An isoleucine on a strand of bacterial GTP cyclohydrolase 1, the target, lies in the middle of this site, offering a binder both backbone hydrogen bonds and a nonpolar side chain. Structures and outcomes here are computational: a prediction decides each result, and nothing is assayed.

Target sequence: MEQIDKQKIADAVKVILEAVGENPDREGLIDTPMRVARMYEEVFAGLKKDPSVHFDTIFEEQHEELVLVKDIRFSSMCEHHLVPFFGVAHVAYLPQNGRVAGLSKLARVVDDVSRRPQLQERITTTVAEIMMEKLKPLGVMVIMEAEHMCMTIRGVNKPGTKTITSAVRGAFKNDDKLRSEVLALIKHN

Starting minibinder, 63 residues: DFENAELLELRIKKLPDGKKRLIVRLRNKETGNEVELFYDVDEDVTERDIDFALEIAIAFVND

Predicted structure:
Amino acid sequence: MEQIDKQKIADAVKVILEAVGENPDREGLIDTPMRVARMYEEVFAGLKKDPSVHFDTIFEEQHEELVLVKDIRFSSMCEHHLVPFFGVAHVAYLPQNGRVAGLSKLARVVDDVSRRPQLQERITTTVAEIMMEKLKPLGVMVIMEAEHMCMTIRGVNKPGTKTITSAVRGAFKNDDKLRSEVLALIKHN
Amino acid sequence: DFENAELLELRIKKLPDGKKRLIVRLRNKETGNEVELFYDVDEDVTERDIDFALEIAIAFVND
């Protein structure tokens, strides 16, 4: 079924708690398996969505200037250990032929792609590729910055480490001034 | 320039799908903060790709 199986998740969580040596029937844990199952329903909600549908409606505007939406908050689950990572995405494109998306649609694409078992670099490239295909712009630039909880929890004194991923398509590949200007805008407070 | 940043790693990794990944790690000498940057390209990595990847990594490590 396309619906997430919450009871199967809850049963697995109970087994995990037993395996780590806890009593899943104690008061603090009795409801934990189903709470985790409900949380996973939200956290993995992107698995059943097609993120490209957010660009099915395109506005036709006389607009050829750079569009940048920065500081799009995101969170995801690292597919290696199912541990969270979170941060922000910065999404830029150069419209052509009057094709412009609503600004909220950029954030929704990032969200739908992120709410899956993921790698940060896959989110970055997937968003860029969807935009190139659906908006047909002159170019796209996506930068994502995040902190990974596996580095914080498992790392020995590595707090403050950021993982940066980038995808550059079209006009941004060969225009040094353009992509440096976009980077400067991203870093401007 | 790298005056306040220390280069820890610069390498190119081949990915299974034929893409190339440029990996850059920097450390801010004053704060100790580190940045690990992945810059994926569909073709061969060029000098321009390396220059921009370093520019990104420097901008975020000094943040």
């Amino acid at each position: 079924m396309e619906q997430i199986d919450k009871q199967k998740i809850a049963d697995a969580v109970k087994v995990i708690l037993e395996a780590v040596g806890e009593n899943p029937d104690r008061e603090g844990l009795i409801d934990t398996p189903m709470r985790v199952a409900r949380m996973y329903e939200e956290v993995f909600a992107g698995l059943k969505k097609d993120p490209s549908v957010h660009f099915d409606t395109i506005f036709e505007e006389q607009h050829e200037e750079l569009v940048l939406v920065k500081d799009i908050r995101f969170s995801s689950m690292c597919e290696h250990h199912l541990v969270p990572f979170f941060g922000v995405a910065h999404v830029a494109y150069l419209p052509q032929n009057g094709r412009v998306a609503g600004l909220s649609k950029l954030a929704r694409v990032v969200d739908d792609v992120s709410r899956r078992p993921q790698l940060q670099e896959r989110i970055t490239t997937t968003v860029a590729e969807i935009m190139m295909e659906k908006l047909k712009p002159l170019g796209v630039m996506v930068i994502m910055e995040a902190e990974h909880m596996c580095m914080t929890i498992r790392g020995v004194n590595k707090p403050g480490t950021k993982t940066i991923t980038s995808a550059v398509r079209g006009a941004f590949k060969n225009d040094d001034k353009l992509r440096s200007e976009v980077l400067a805008l991203i870093k401007h407070n | 320039d790298f005056e306040n940043a220390e280069l820890l790693e610069l390498r190119i990794k081949k990915l299974p799908d034929g893409k190339k990944r440029l990996i850059v790690r920097l450390r801010n000498k004053e704060t100790g903060n580190e940045v690990e940057l992945f810059y994926d390209v569909d073709e061969d990595v060029t000098e321009r790709d390396i220059d921009f990847a370093l520019e990104i990594a420097i901008a975020f490590v000094n943040d």

That isoleucine is the target's I164. The binder's third strand pairs with target K162, I164 and S166, its helix lies across M141, I143, R179 and L183, and its second strand reaches E121. Each step mutates the incumbent, the best binder so far.

## Step 1: F38->W

F38->W, applied to this binder, yields predicted binding equivalent to the incumbent's. On the third strand, tryptophan packs against target E121 and T165 and keeps the backbone bonds to I164 and S166, just as phenylalanine does. The larger ring finds no new partner, and F38 stays.

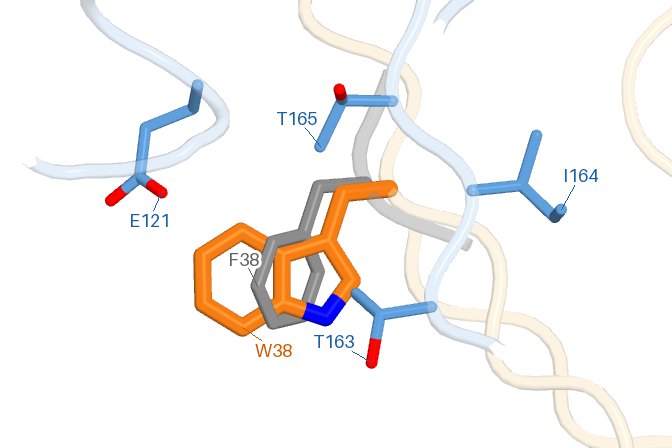
F38->W beside target E121, I164 and T165, with the old side chain gray, the new one orange and target residues blue. The close-ups each come from a single predicted structure, whose polar contacts are dashed; some don't hold up in repeat predictions, and the text doesn't count them.

## Step 2: E34->R

Variant E34->R, predicted outcome: likely on par with the incumbent. Arginine keeps this strand position's backbone bond to target K162, adds one to G160 and rests against T161. Neither these additions nor the reversed charge brings a net benefit, so E34 stays.

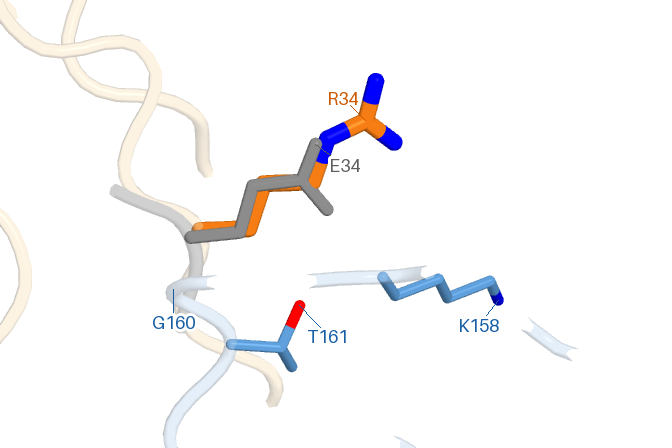
E34->R near target K158, G160 and T161.

## Step 3: F38->L

Introducing F38->L raises the binder's predicted affinity. Leucine keeps the backbone bond to target I164 and the packing on T165, but gives up E121 and the bond to S166, while binder F52 gains contact with target V168. The contacts alone do not explain the improvement; a smaller side chain may let the binder settle more comfortably. L38 is carried forward.

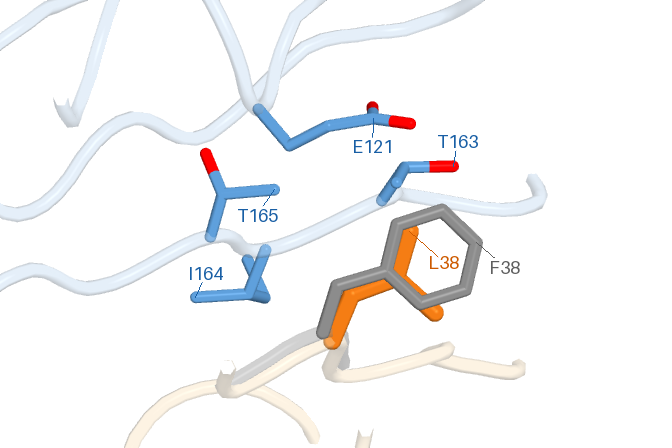
F38->L among target E121, T163, I164 and T165.

## Step 4: E36->V

Versus the incumbent, E36->V is predicted to bind equally well. This third-strand position bonds to target K162 and I164 through its backbone, which valine does as readily as glutamate. Binder V35 moves closer to target I164 with no net gain, and E36 stays.

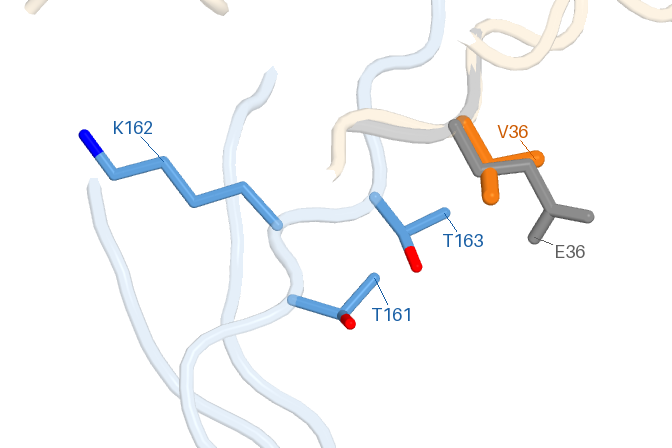
E36->V opposite target T161, K162 and T163.

## Step 5: F52->I

F52->I yields a binder computed to be equivalent to the incumbent. On the helix, phenylalanine covers target M141, V168 and R179; isoleucine keeps R179 and trades the other two for K173. New salt bridges, binder D49 to target K173 and binder E55 to target R179, may offset the lost packing. F52 stays.

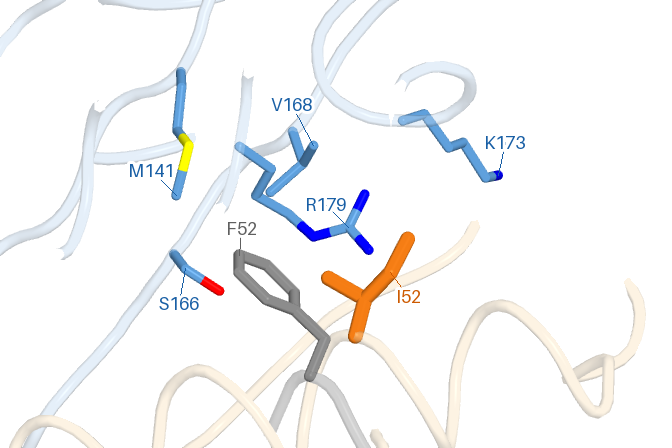
F52->I with target M141, V168, K173 and R179.

## Step 6: F60->H

Variant F60->H, predicted outcome: likely far looser than the incumbent. Near the helix end, phenylalanine packs against target I143, E145, I164 and K187. Histidine hydrogen-bonds to E145 and still touches I164, but loses I143 and K187, and the helix also loosens at V168 and L183. A polar bond seems poor compensation for nonpolar burial here. F60 stays.

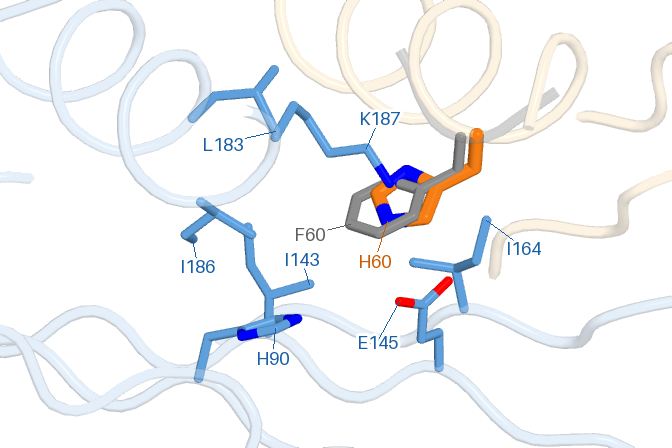
F60->H amid target I143, E145, I164 and K187.

## Step 7: F52->E

Introducing F52->E sharply lowers predicted affinity, and no reliable bound arrangement emerges. There are thus no new contacts to read. Although target R179 is close, the likely problem is a carboxylate stripped of water against M141 and V168, where the ring used to lie. F52 stays.

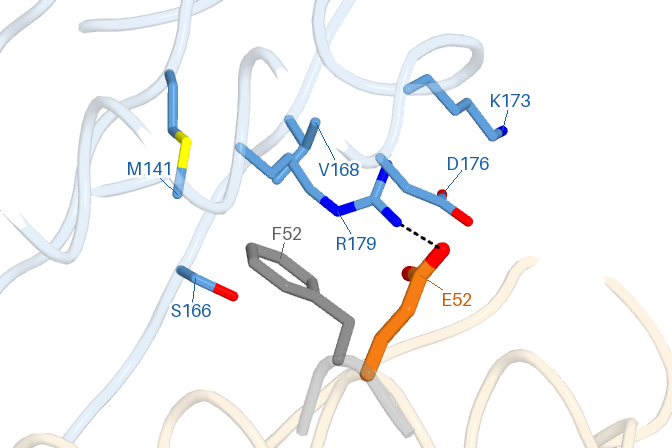
F52->E near target M141, V168 and R179.

## Step 8: F60->E

Versus the incumbent, F60->E is predicted to bind far worse, and the complex cannot be placed with confidence. Glutamate would bring charge to target I143 and I164, next to the already negative E145. Together with the histidine result, this suggests that the position needs a nonpolar side chain. F60 stays.

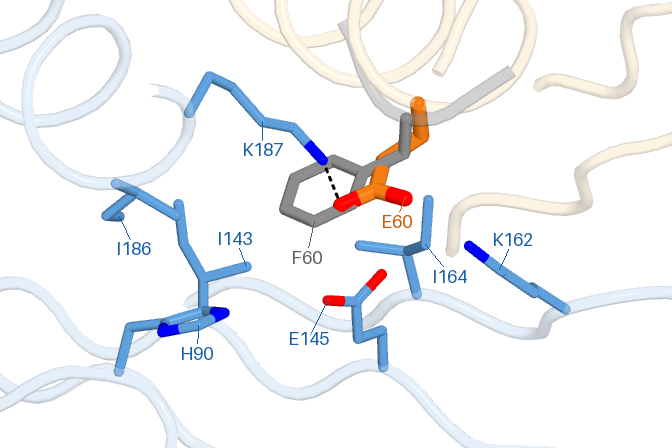
F60->E near target I143, E145, I164 and K187.

## Step 9: D63->Q

D63->Q, applied to the binder's last residue, yields equivalent predicted binding. Aspartate forms salt bridges with target K162 and K187 but sits near the like-charged E145. Glutamine sheds both attraction and repulsion and hydrogen-bonds to K187, plausibly an even exchange. D63 stays.

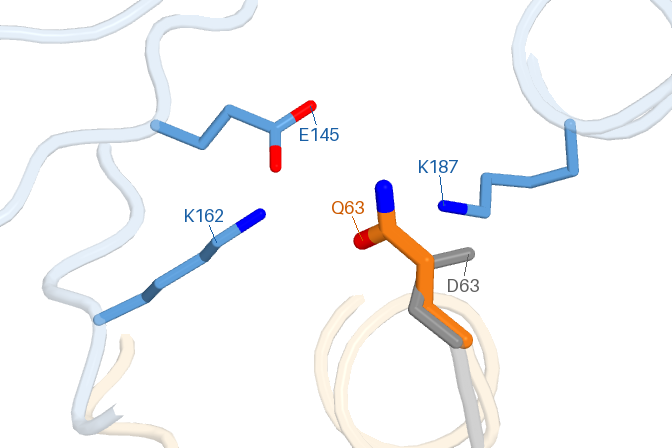
D63->Q with target E145, K162 and K187.

## Step 10: L38->I

Variant L38->I, predicted outcome: likely on par with the incumbent. Isoleucine keeps target T165 and I164 and restores the E121 packing and S166 backbone bond. Binder D40 also engages target S166, A167 and R169, while binder Y39 and R48 lose some packing. Both aliphatic residues appear to suit this spot better than the aromatic ones. L38 stays.

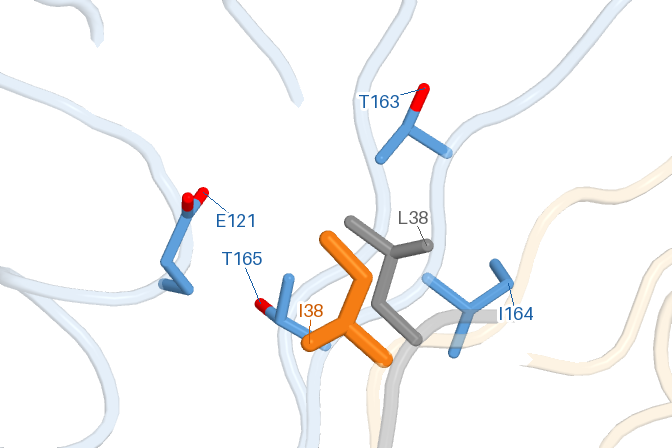
L38->I beside target E121, I164 and T165.

## Step 11: V35->T

Introducing V35->T lowers predicted affinity. Valine, on the third strand, only grazes target K162 and I164. Threonine actually packs against I164, but binder F52 loses target V168. Since the two side chains are similar in shape, the cost may come from putting a hydroxyl in nonpolar surroundings. V35 stays.

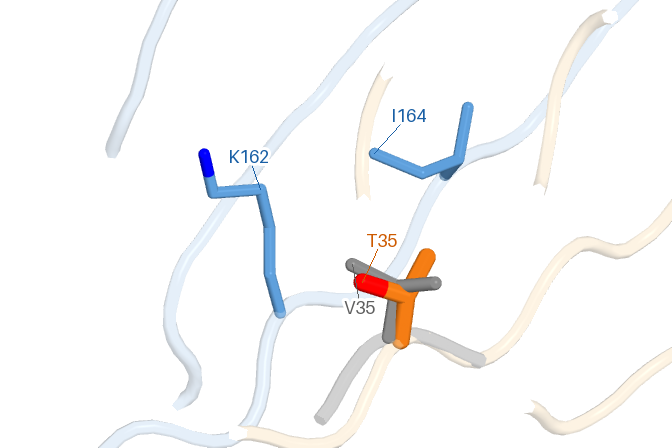
V35->T next to target K162 and I164.

## Step 12: E36->T

Versus the incumbent, E36->T is expected to bind equally well. The backbone bonds to target K162 and I164 persist, and binder V35 again closes on I164. Threonine's branched shape suits a strand but offers no evident advantage here, so E36 stays.

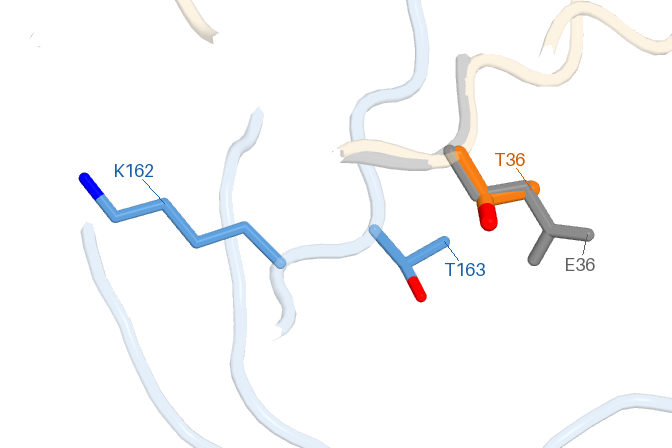
E36->T opposite target K162 and T163.

## Step 13: E36->Q

E36->Q yields a binder modelled as equivalent to the incumbent. Removing the charge leaves the backbone bonds to target K162 and I164 intact and changes nothing elsewhere. With valine, threonine and glutamine all tolerated, the main chain appears to do the work. E36 stays.

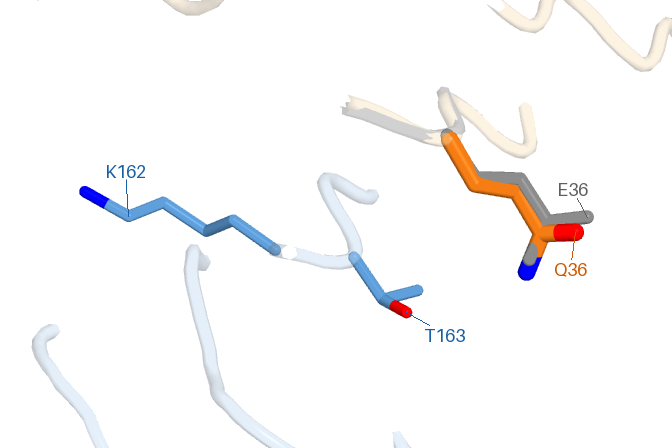
E36->Q facing target K162 and T163.

## Step 14: R21->Y

Variant R21->Y, predicted outcome: likely tighter than the incumbent. On the second strand, arginine packs against target E121 and forms a salt bridge with it. Tyrosine keeps the packing and replaces the bridge with hydrogen bonds to E121's backbone and to T125. Binder L37, L38 and D40 gain contacts with target T165, E121 and T125 respectively, though binder Y39 loses its packing.

A rigid ring with a well-placed hydroxyl may anchor this edge better than a flexible, exposed ion pair. Y21 is carried forward.

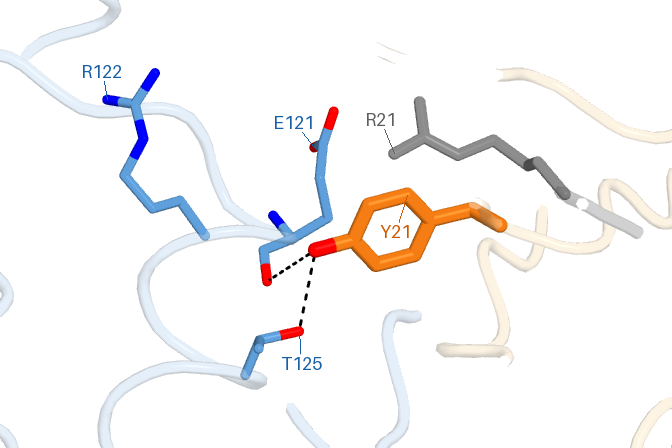
R21->Y against target E121, R122 and T125.

## Step 15: E34->I

Introducing E34->I leaves predicted affinity where it is. The backbone bond to target K162 survives, and the nonpolar side chain picks up nothing. Acidic, basic and aliphatic residues all serve, suggesting another position that works through its backbone. E34 stays.

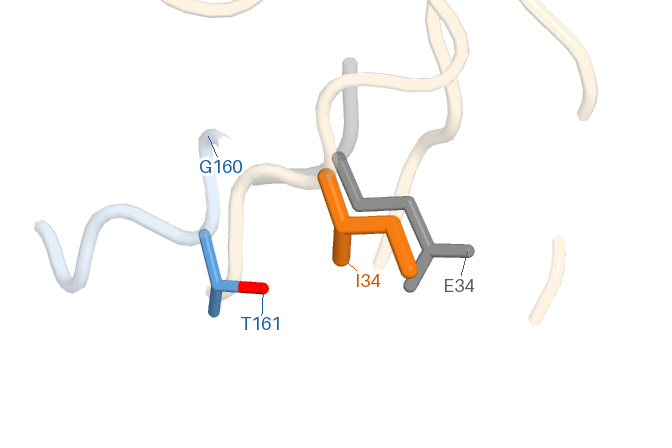
E34->I near target G160 and T161.

## Step 16: Y21->W

Versus the incumbent, Y21->W is predicted to bind worse. Tryptophan packs against target E121 and T125 but makes neither of tyrosine's hydrogen bonds. Binder D40 also loses its bond to T125, and binder L37 leaves target T165. Aromatic bulk alone seems insufficient, which points to the hydroxyl and its placement. Y21 stays.

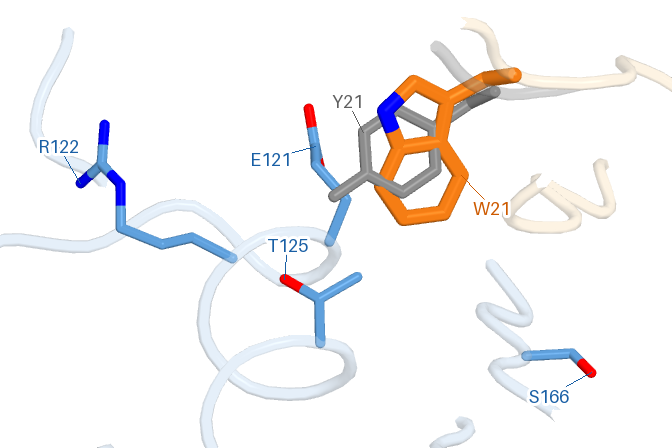
Y21->W with target E121, R122 and T125.

## Step 17: F52->Y

F52->Y, applied to this binder, yields predicted binding equivalent to the incumbent's. The ring still covers target M141, V168 and R179, losing L183 while gaining a hydrogen bond to S166. Unlike glutamate, tyrosine retains a broad nonpolar face, which probably explains why its polar tip is tolerated. F52 stays.

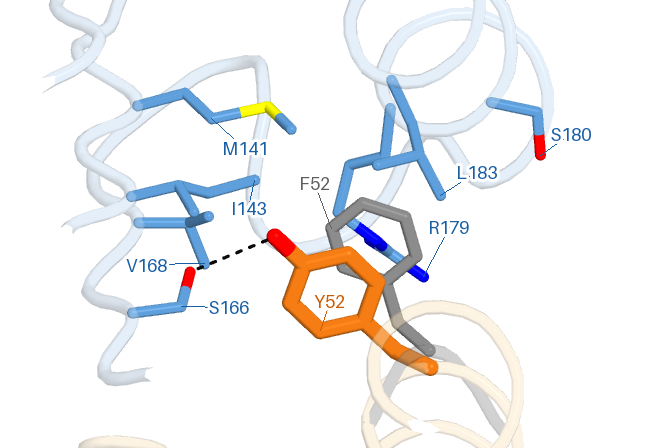
F52->Y among target M141, S166, V168, R179 and L183.

## The resulting binder

The best design overall is R21->Y/F38->L. It is predicted to bind far better than the starting design, with a confidently modelled interface.

Final sequence: DFENAELLELRIKKLPDGKKYLIVRLRNKETGNEVELLYDVDEDVTERDIDFALEIAIAFVND

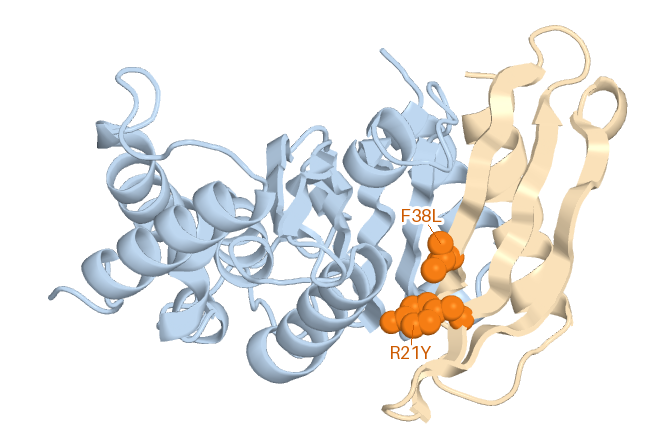
The final complex, target pale blue and binder pale orange, with the side chains changed by R21->Y/F38->L as orange spheres.

## What this target wants

The predictions favor a binder strand paired with target K162, I164 and S166. Binder positions 34 and 36 contribute backbone bonds and accept varied side chains. Position 35, beside target I164, prefers valine to polar threonine, and position 38, over target T165, prefers leucine or isoleucine to an aromatic ring.

On the binder's helix, they favor nonpolar cover: phenylalanine at 60 against target I143 and I164, and phenylalanine, tyrosine or isoleucine at 52, near target M141, V168 and R179. At binder position 21 they favor tyrosine, which both packs on target E121 and hydrogen-bonds to its backbone and to T125. The terminal salt bridges from binder D63 appear dispensable.

The changes to avoid are glutamate at 52 or 60 and histidine at 60, which carry the largest predicted losses, followed by threonine at 35 and tryptophan in place of Y21.